User: A lone phenylalanine sits among the isoleucines of a site on this target, a plasmid stabilization system protein from the unclassified Parcubacteria group. The binder is a 69-residue minibinder.

Target: MAKWTIILSPLAIGHFNDLQPKQRQIIAHAIDRMHDNPFIGDVKALQGKEWKGRYRKRVGRFRIIFIPYQKILHIKISAIVMRSEQTYW

Starting binder: MSYRFEILSETKESALIRFENDEEVVEVKLDLKSPGNRETLKILKAYEGKGKAQVIILNKNSVAVAEPQ

Backbone model:
Amino acid sequence: MAKWTIILSPLAIGHFNDLQPKQRQIIAHAIDRMHDNPFIGDVKALQGKEWKGRYRKRVGRFRIIFIPYQKILHIKISAIVMRSEQTYW
Amino acid sequence: MSYRFEILSETKESALIRFENDEEVVEVKLDLKSPGNRETLKILKAYEGKGKAQVIILNKNSVAVAEPQ
Repeated sequence: MAKWTIILSPLAIGHFNDLQPKQRQIIAHAIDRMHDNPFIGDVKALQGKEWKGRYRKRVGRFRIIFIPYQKILHIKISAIVMRSEQTYW
Repeated sequence: MSYRFEILSETKESALIRFENDEEVVEVKLDLKSPGNRETLKILKAYEGKGKAQVIILNKNSVAVAEPQ
């Protein structure tokens, strides 16, 4: 049962649309599971003042950067980026 | 992606929504017993006057919506 509402930034929509089809499937599945609990899995809070309140969830070679708004149960996904871009280019 | 959408039916328990763009037509059934899906539907309804919404269709029962610009 989906407790959280997932919102994507325009940047994250672009990132998702740029994924190869197989990777879109994998990432879509991971995002769908965040509806229940975004903090399950390989999740860490990002360090630094400019990242305050942001977390990253690792999914394969990608990271989903997100901001949970606990009071309204919204998750804003701000980016979907490769963990190591040199490995993939 | 940007989709035109239409809420085909809505009950207390579910909403059936058709999403359409140049590449595909997809029907998604949202379980409205889920609070997250109720809020998603509310956000989609707020887009209704703008003709299109940016969404990611996650599966046949799930969508994520873009932040309105």

How do they fit together?

Reply: All structures and binding outcomes here are computed predictions, with no experimental measurement behind them. The binder's fifth strand pairs with a target strand, binder V65 and E67 making backbone hydrogen bonds along target I6 to L8. On the binder's fourth strand, I56 meets that phenylalanine, target F16, while L58 lies against a target helix. Binder N59 and S62 hydrogen-bond to target D32, and the binder's first helix sits by the target's N-terminal stretch. This design is the incumbent, the running best from which each mutant is made and against which it is judged.

User: What do the binder substitutions L58I and E67R do?

Reply: The modelled interaction gets much weaker. In the incumbent, L58 rests on target A28, I31 and D32, and loop residue E67 forms a salt bridge with target K76. The mutant cannot be placed reliably. Altered branching or charge repulsion could be responsible.

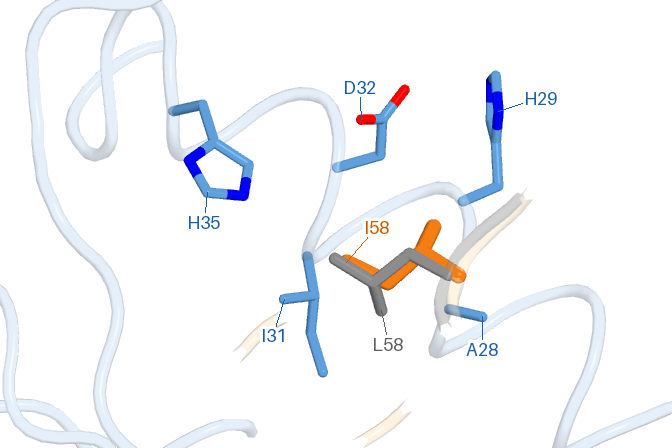
L58I near target A28, I31 and D32, with the old side chain gray, the new one orange and target residues blue. The close-ups each come from a single predicted structure, whose polar contacts are dashed; the text goes by what most predictions agree on, which may be fewer bonds.

User: And S34L with E67D?

Reply: This mutant underperforms in silico. In the binder loop, L34 still touches target A2 but loses serine's hydrogen bond to it and the contact with target M1. The shorter D67 keeps its backbone bond to target L8 but leaves I7 and K76. Binder I43 picks up target I7, and which loss matters is unclear.

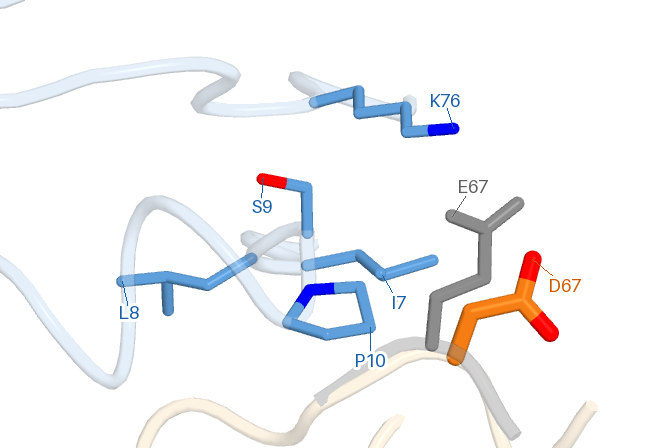
E67D beside target I7, L8 and K76.

User: What about Q54E and S62N?

Reply: Predicted binding is about the same, so the incumbent stays. On the fourth strand, E54 settles against target I13, which glutamine only grazes. On the fifth, N62 keeps serine's hydrogen bond to target D32 and adds contact with H35. Asparagine seems an adequate replacement donor.

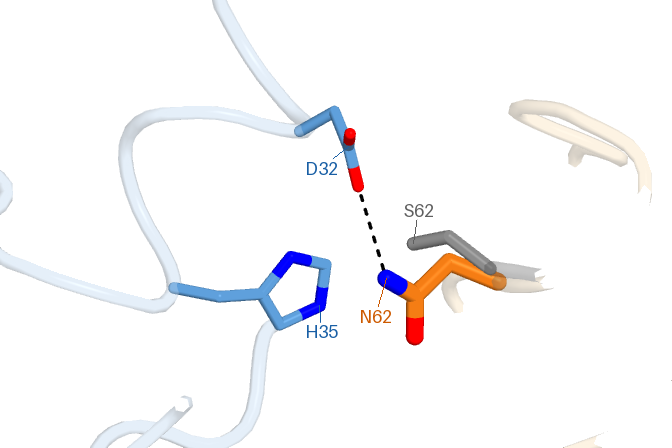
S62N with target D32 and H35.

User: How do L58P and V65S fare?

Reply: They bring a large predicted loss. No dependable placement emerges to replace L58's packing on the target helix and V65's pairing with target I6 and L8. Proline lacks a backbone NH and serine favors strands less than valine, so either may disturb the binder's sheet.

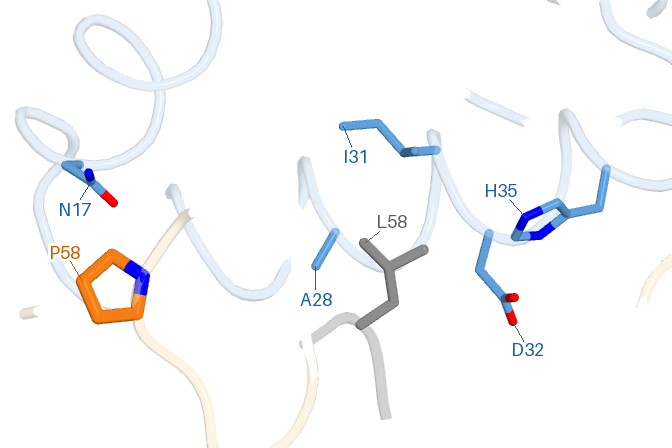
L58P overlaid on the incumbent's pose near target A28, I31 and D32.

User: What happens with P35Q and I56S?

Reply: The mutant is predicted to bind far more weakly. I56 spans target L8, I13 and F16, whereas serine reaches only F16. At the start of the binder helix, Q35 gives up proline's contact with target M1. Despite new contacts elsewhere, uncovering the hydrophobic patch is a plausible cost, though it is not tested alone.

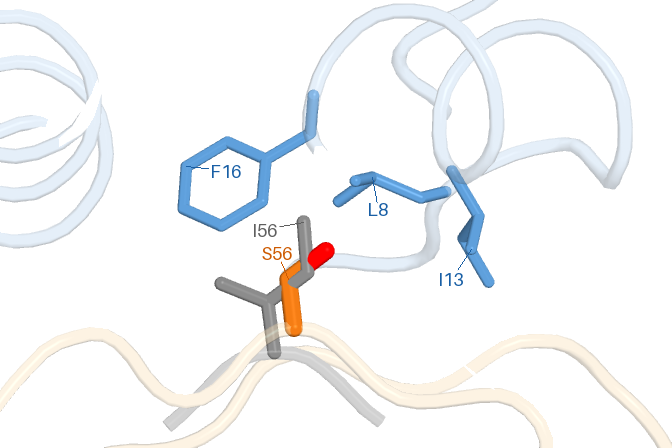
I56S facing target L8, I13 and F16.

User: And E39Q plus A64I?

Reply: They come out level by the score and are not kept. On the fifth strand, I64 adds target H35 to alanine's contact with I6. On the helix, Q39 retains target T5 but leaves H74. Binder S34 also loses its contacts while others appear, so the changes may cancel.

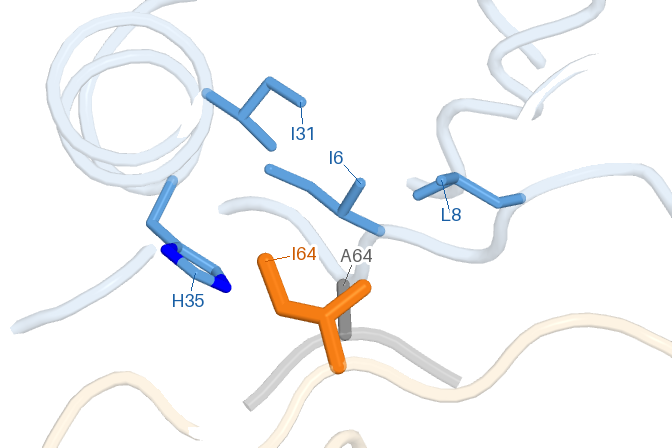
A64I among target I6, L8, I31 and H35.

User: What do A64V and E67V give?

Reply: The modelled interaction is essentially unchanged, and the incumbent stays. V64 touches target L8 as well as I6. V67 loses the salt bridge to target K76 but preserves the I7 packing and L8 backbone bond, so the bridge appears dispensable in this pairing.

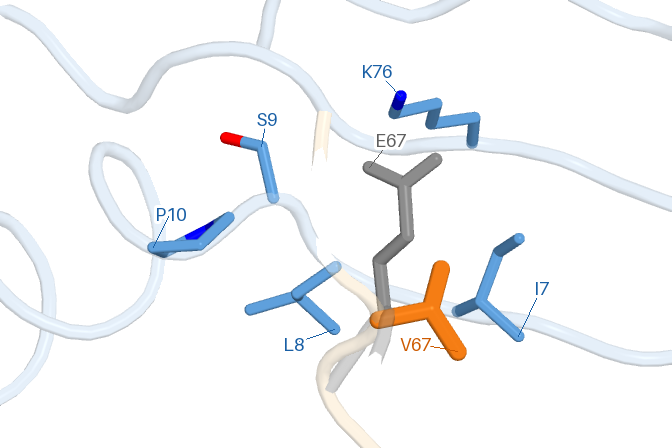
E67V beside target I7, L8 and K76.

User: What if P35Q is paired with E67D?

Reply: There is no clear predicted gain or loss, and neither is carried forward. Q35 again leaves target M1, while D67 holds target I7 without the L8 bond or K76 bridge. Both substitutions can thus be tolerated, which hints that their earlier partners, or those combinations, cause the earlier losses.

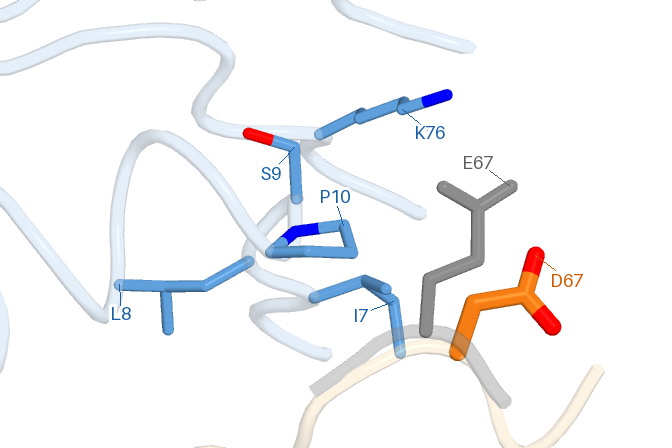
E67D alongside target I7 to P10 and K76.

User: How about E39K and E67G?

Reply: This mutant is far inferior by the score. The original glutamates contact target T5 and H74, and I7 and K76, respectively; their replacements have no trustworthy position. Making this face more positive near a target lysine may be unfavorable, and glycine may loosen the end of the paired strand.

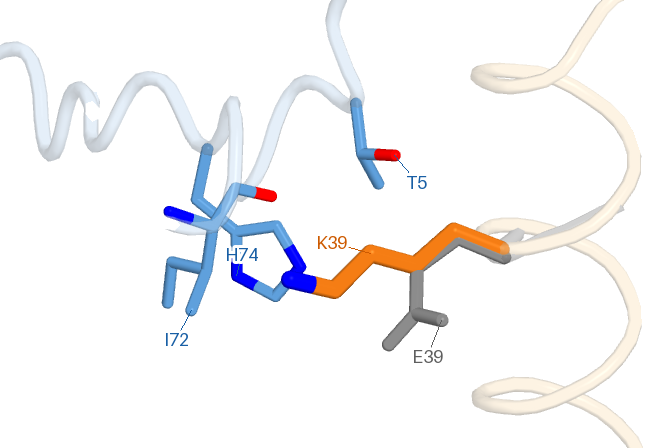
E39K overlaid on the incumbent's pose near target T5, I72 and H74.

User: And G36V with V63Q?

Reply: Predicted binding weakens sharply. In the incumbent, helix residue G36 lies close enough for its backbone to hydrogen-bond with target A2 and T5, while fifth-strand V63 only brushes target H35. Valine might crowd glycine's close approach, but the mutant's docking is too uncertain to show it.

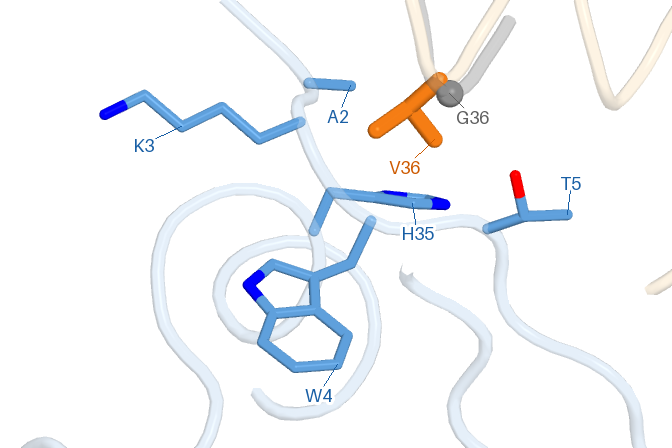
G36V overlaid on the incumbent's pose near target A2 to T5 and H35.

User: What do binder M1H and S62K do?

Reply: They underperform badly in silico. K62 replaces serine's hydrogen bond to target D32 with a salt bridge and touches H35. On the first strand, H1 contacts target R24 and makes a backbone bond to N17, where methionine hardly engages. Binder S34 loses its contacts, but that also happens in a neutral mutant, so the contacts do not explain the drop.

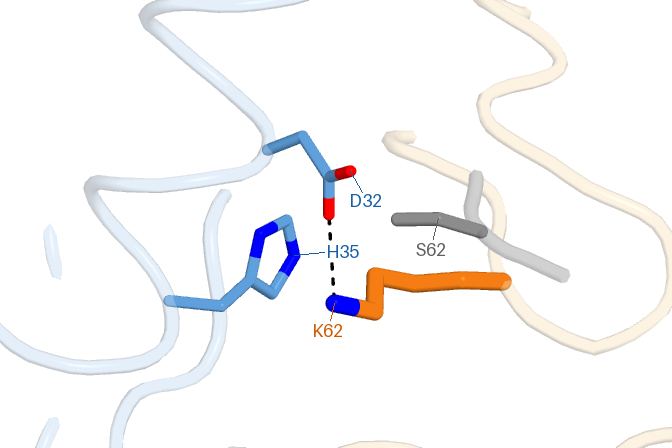
S62K with target D32 and H35.

User: What about S34W and P35F?

Reply: The mutant roughly ties with the incumbent in silico and is set aside. W34 touches target M1 and A2 without serine's hydrogen bond, and F35 trades target M1 for L73. Binder G36 loses its bond to target T5, and binder E39 leaves target H74. This edge seems to accept bulk without profiting from it.

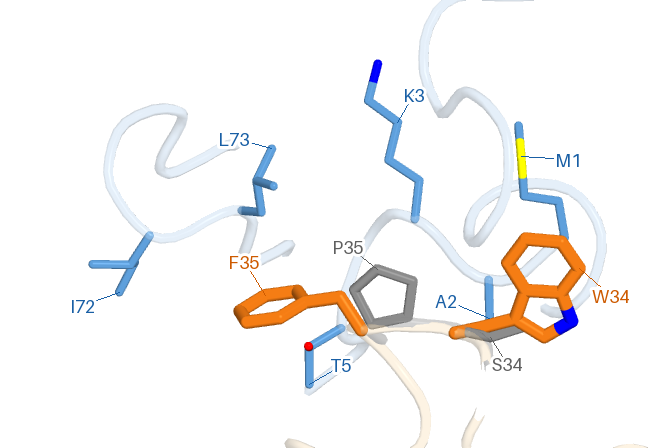
P35F and S34W near target M1, A2 and L73.

User: And S34Q with I56R?

Reply: The result is a large predicted loss. S34's hold on the target N-terminus and I56's on L8, I13 and F16 give way to an unresolved arrangement. Burying a charged arginine against that nonpolar patch is likely costly, though the pair does not isolate it.

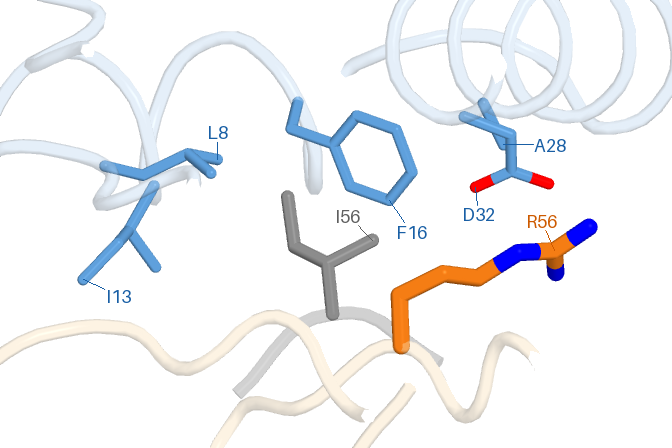
I56R with target L8, I13, F16 and D32.

User: How do S34R and I56Y compare?

Reply: This mutant is also predicted to bind much more weakly. The same original contacts are at stake, and again no reliable complex forms in the prediction. Tyrosine may be too bulky or polar for the space isoleucine fills, and R34 could contribute too.

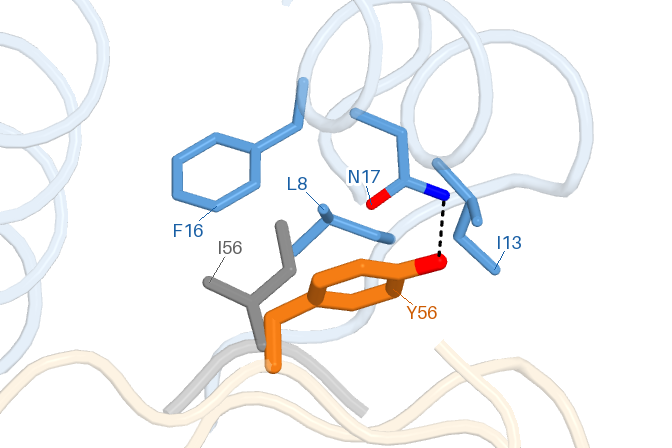
I56Y with target L8, I13, F16 and N17.

User: What happens with I43L and K50E?

Reply: The modelled interaction gets stronger, and this mutant becomes the incumbent. On the helix, L43 only skims target T5 and I7, as isoleucine does, and loop position 50 has no lasting target contact either way. Binder E67 gains packing on target K76. A more negative binder may suit this lysine- and arginine-rich target, but the contacts explain little.

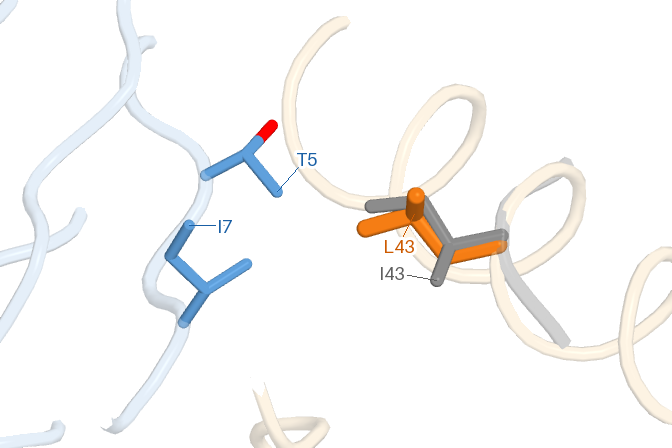
I43L near target T5 and I7.

User: From there, what do binder M1D and V65M do?

Reply: They are far inferior by the score and are dropped. D1 hydrogen-bonds to target N17, which methionine only grazes, and M65 keeps valine's backbone bond to target L8. The contacts leave the loss unexplained; giving up a strand-favoring valine is one possibility.

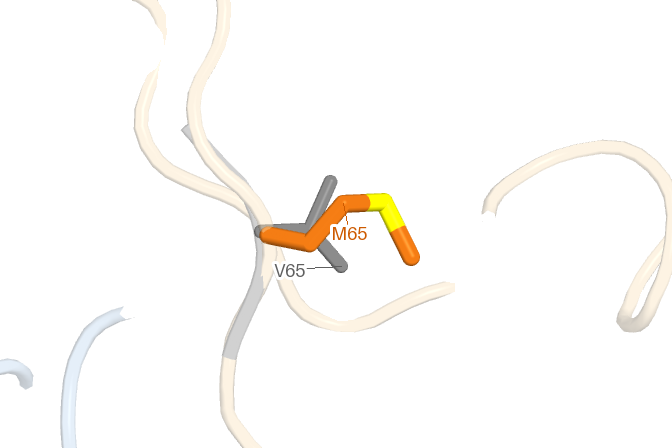
V65M, with no target residue near enough to draw.

User: And V55K with L58W?

Reply: The modelled interaction becomes far weaker. On the fourth strand, V55 scarcely meets target I13, while L58 fits against A28, I31 and D32. The mutant has no credible placement. Tryptophan may overfill leucine's space, or lysine may unsettle the strand.

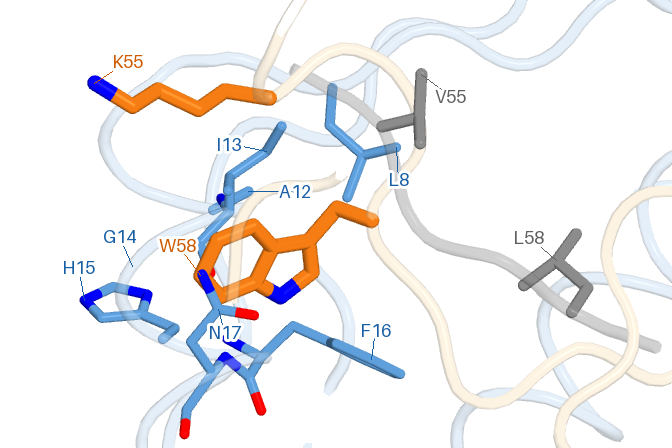
L58W and V55K overlaid on the incumbent's pose, with target L8, I13, F16 and N17.

User: What about A46E and V63I?

Reply: This mutant is predicted to bind more tightly and takes over as incumbent. Helix position 46 makes no stable target contact before or after, and the larger I63 just brushes target H35. Elsewhere, binder L43 gains packing on target I7, binder I56 on target I13, and binder M1 a backbone bond to target N17. Subtle reseating or the added negative charge could help, but neither substitution can be credited alone.

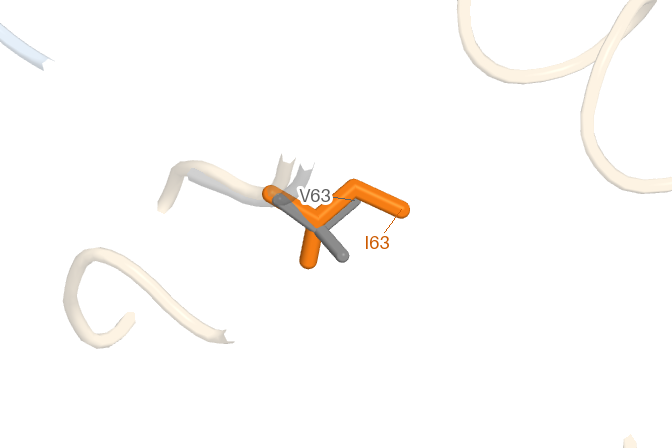
V63I, with no target residue near enough to draw.

User: Which design is best overall?

Reply: The one carrying I43L, A46E, K50E and V63I, which far outperforms the start in silico and has a confidently predicted interface.

Final binder: MSYRFEILSETKESALIRFENDEEVVEVKLDLKSPGNRETLKLLKEYEGEGKAQVIILNKNSIAVAEPQ

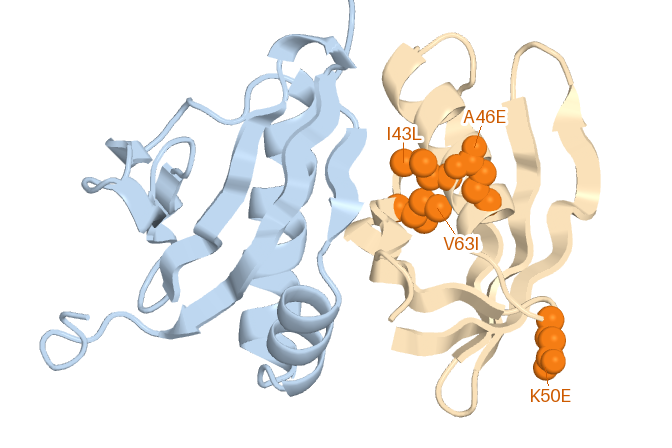
The final complex, with the target pale blue, the binder pale orange and side chains that differ from the start as orange spheres.

User: What does this target want from a binder?

Reply: The predictions favor a paired strand beside aliphatic packing. Binder V65 and E67 hold the backbone of target L8, with A64 and A66 against target I6, L8 and I13. Binder I56 covers target L8, I13 and F16, and binder L58 fits against target A28 and I31. Around them, neutral donors at binder 59 and 62 meet target D32, glycine at 36 allows a close approach to target T5, and binder E39 and L43 reach target H74 and I7. Binder E67 also pairs with target K76, although that bridge can be spared.

The predicted gains come from modest aliphatic changes at the rim together with glutamates outside the interface. Since substitutions come in pairs, the warnings are inferences: avoid polar, charged or aromatic residues at binder 56, reshaping L58, replacing V65, adding bulk at 36, and placing lysine at 39 or 62. Extra contacts alone do not guarantee tighter predicted binding.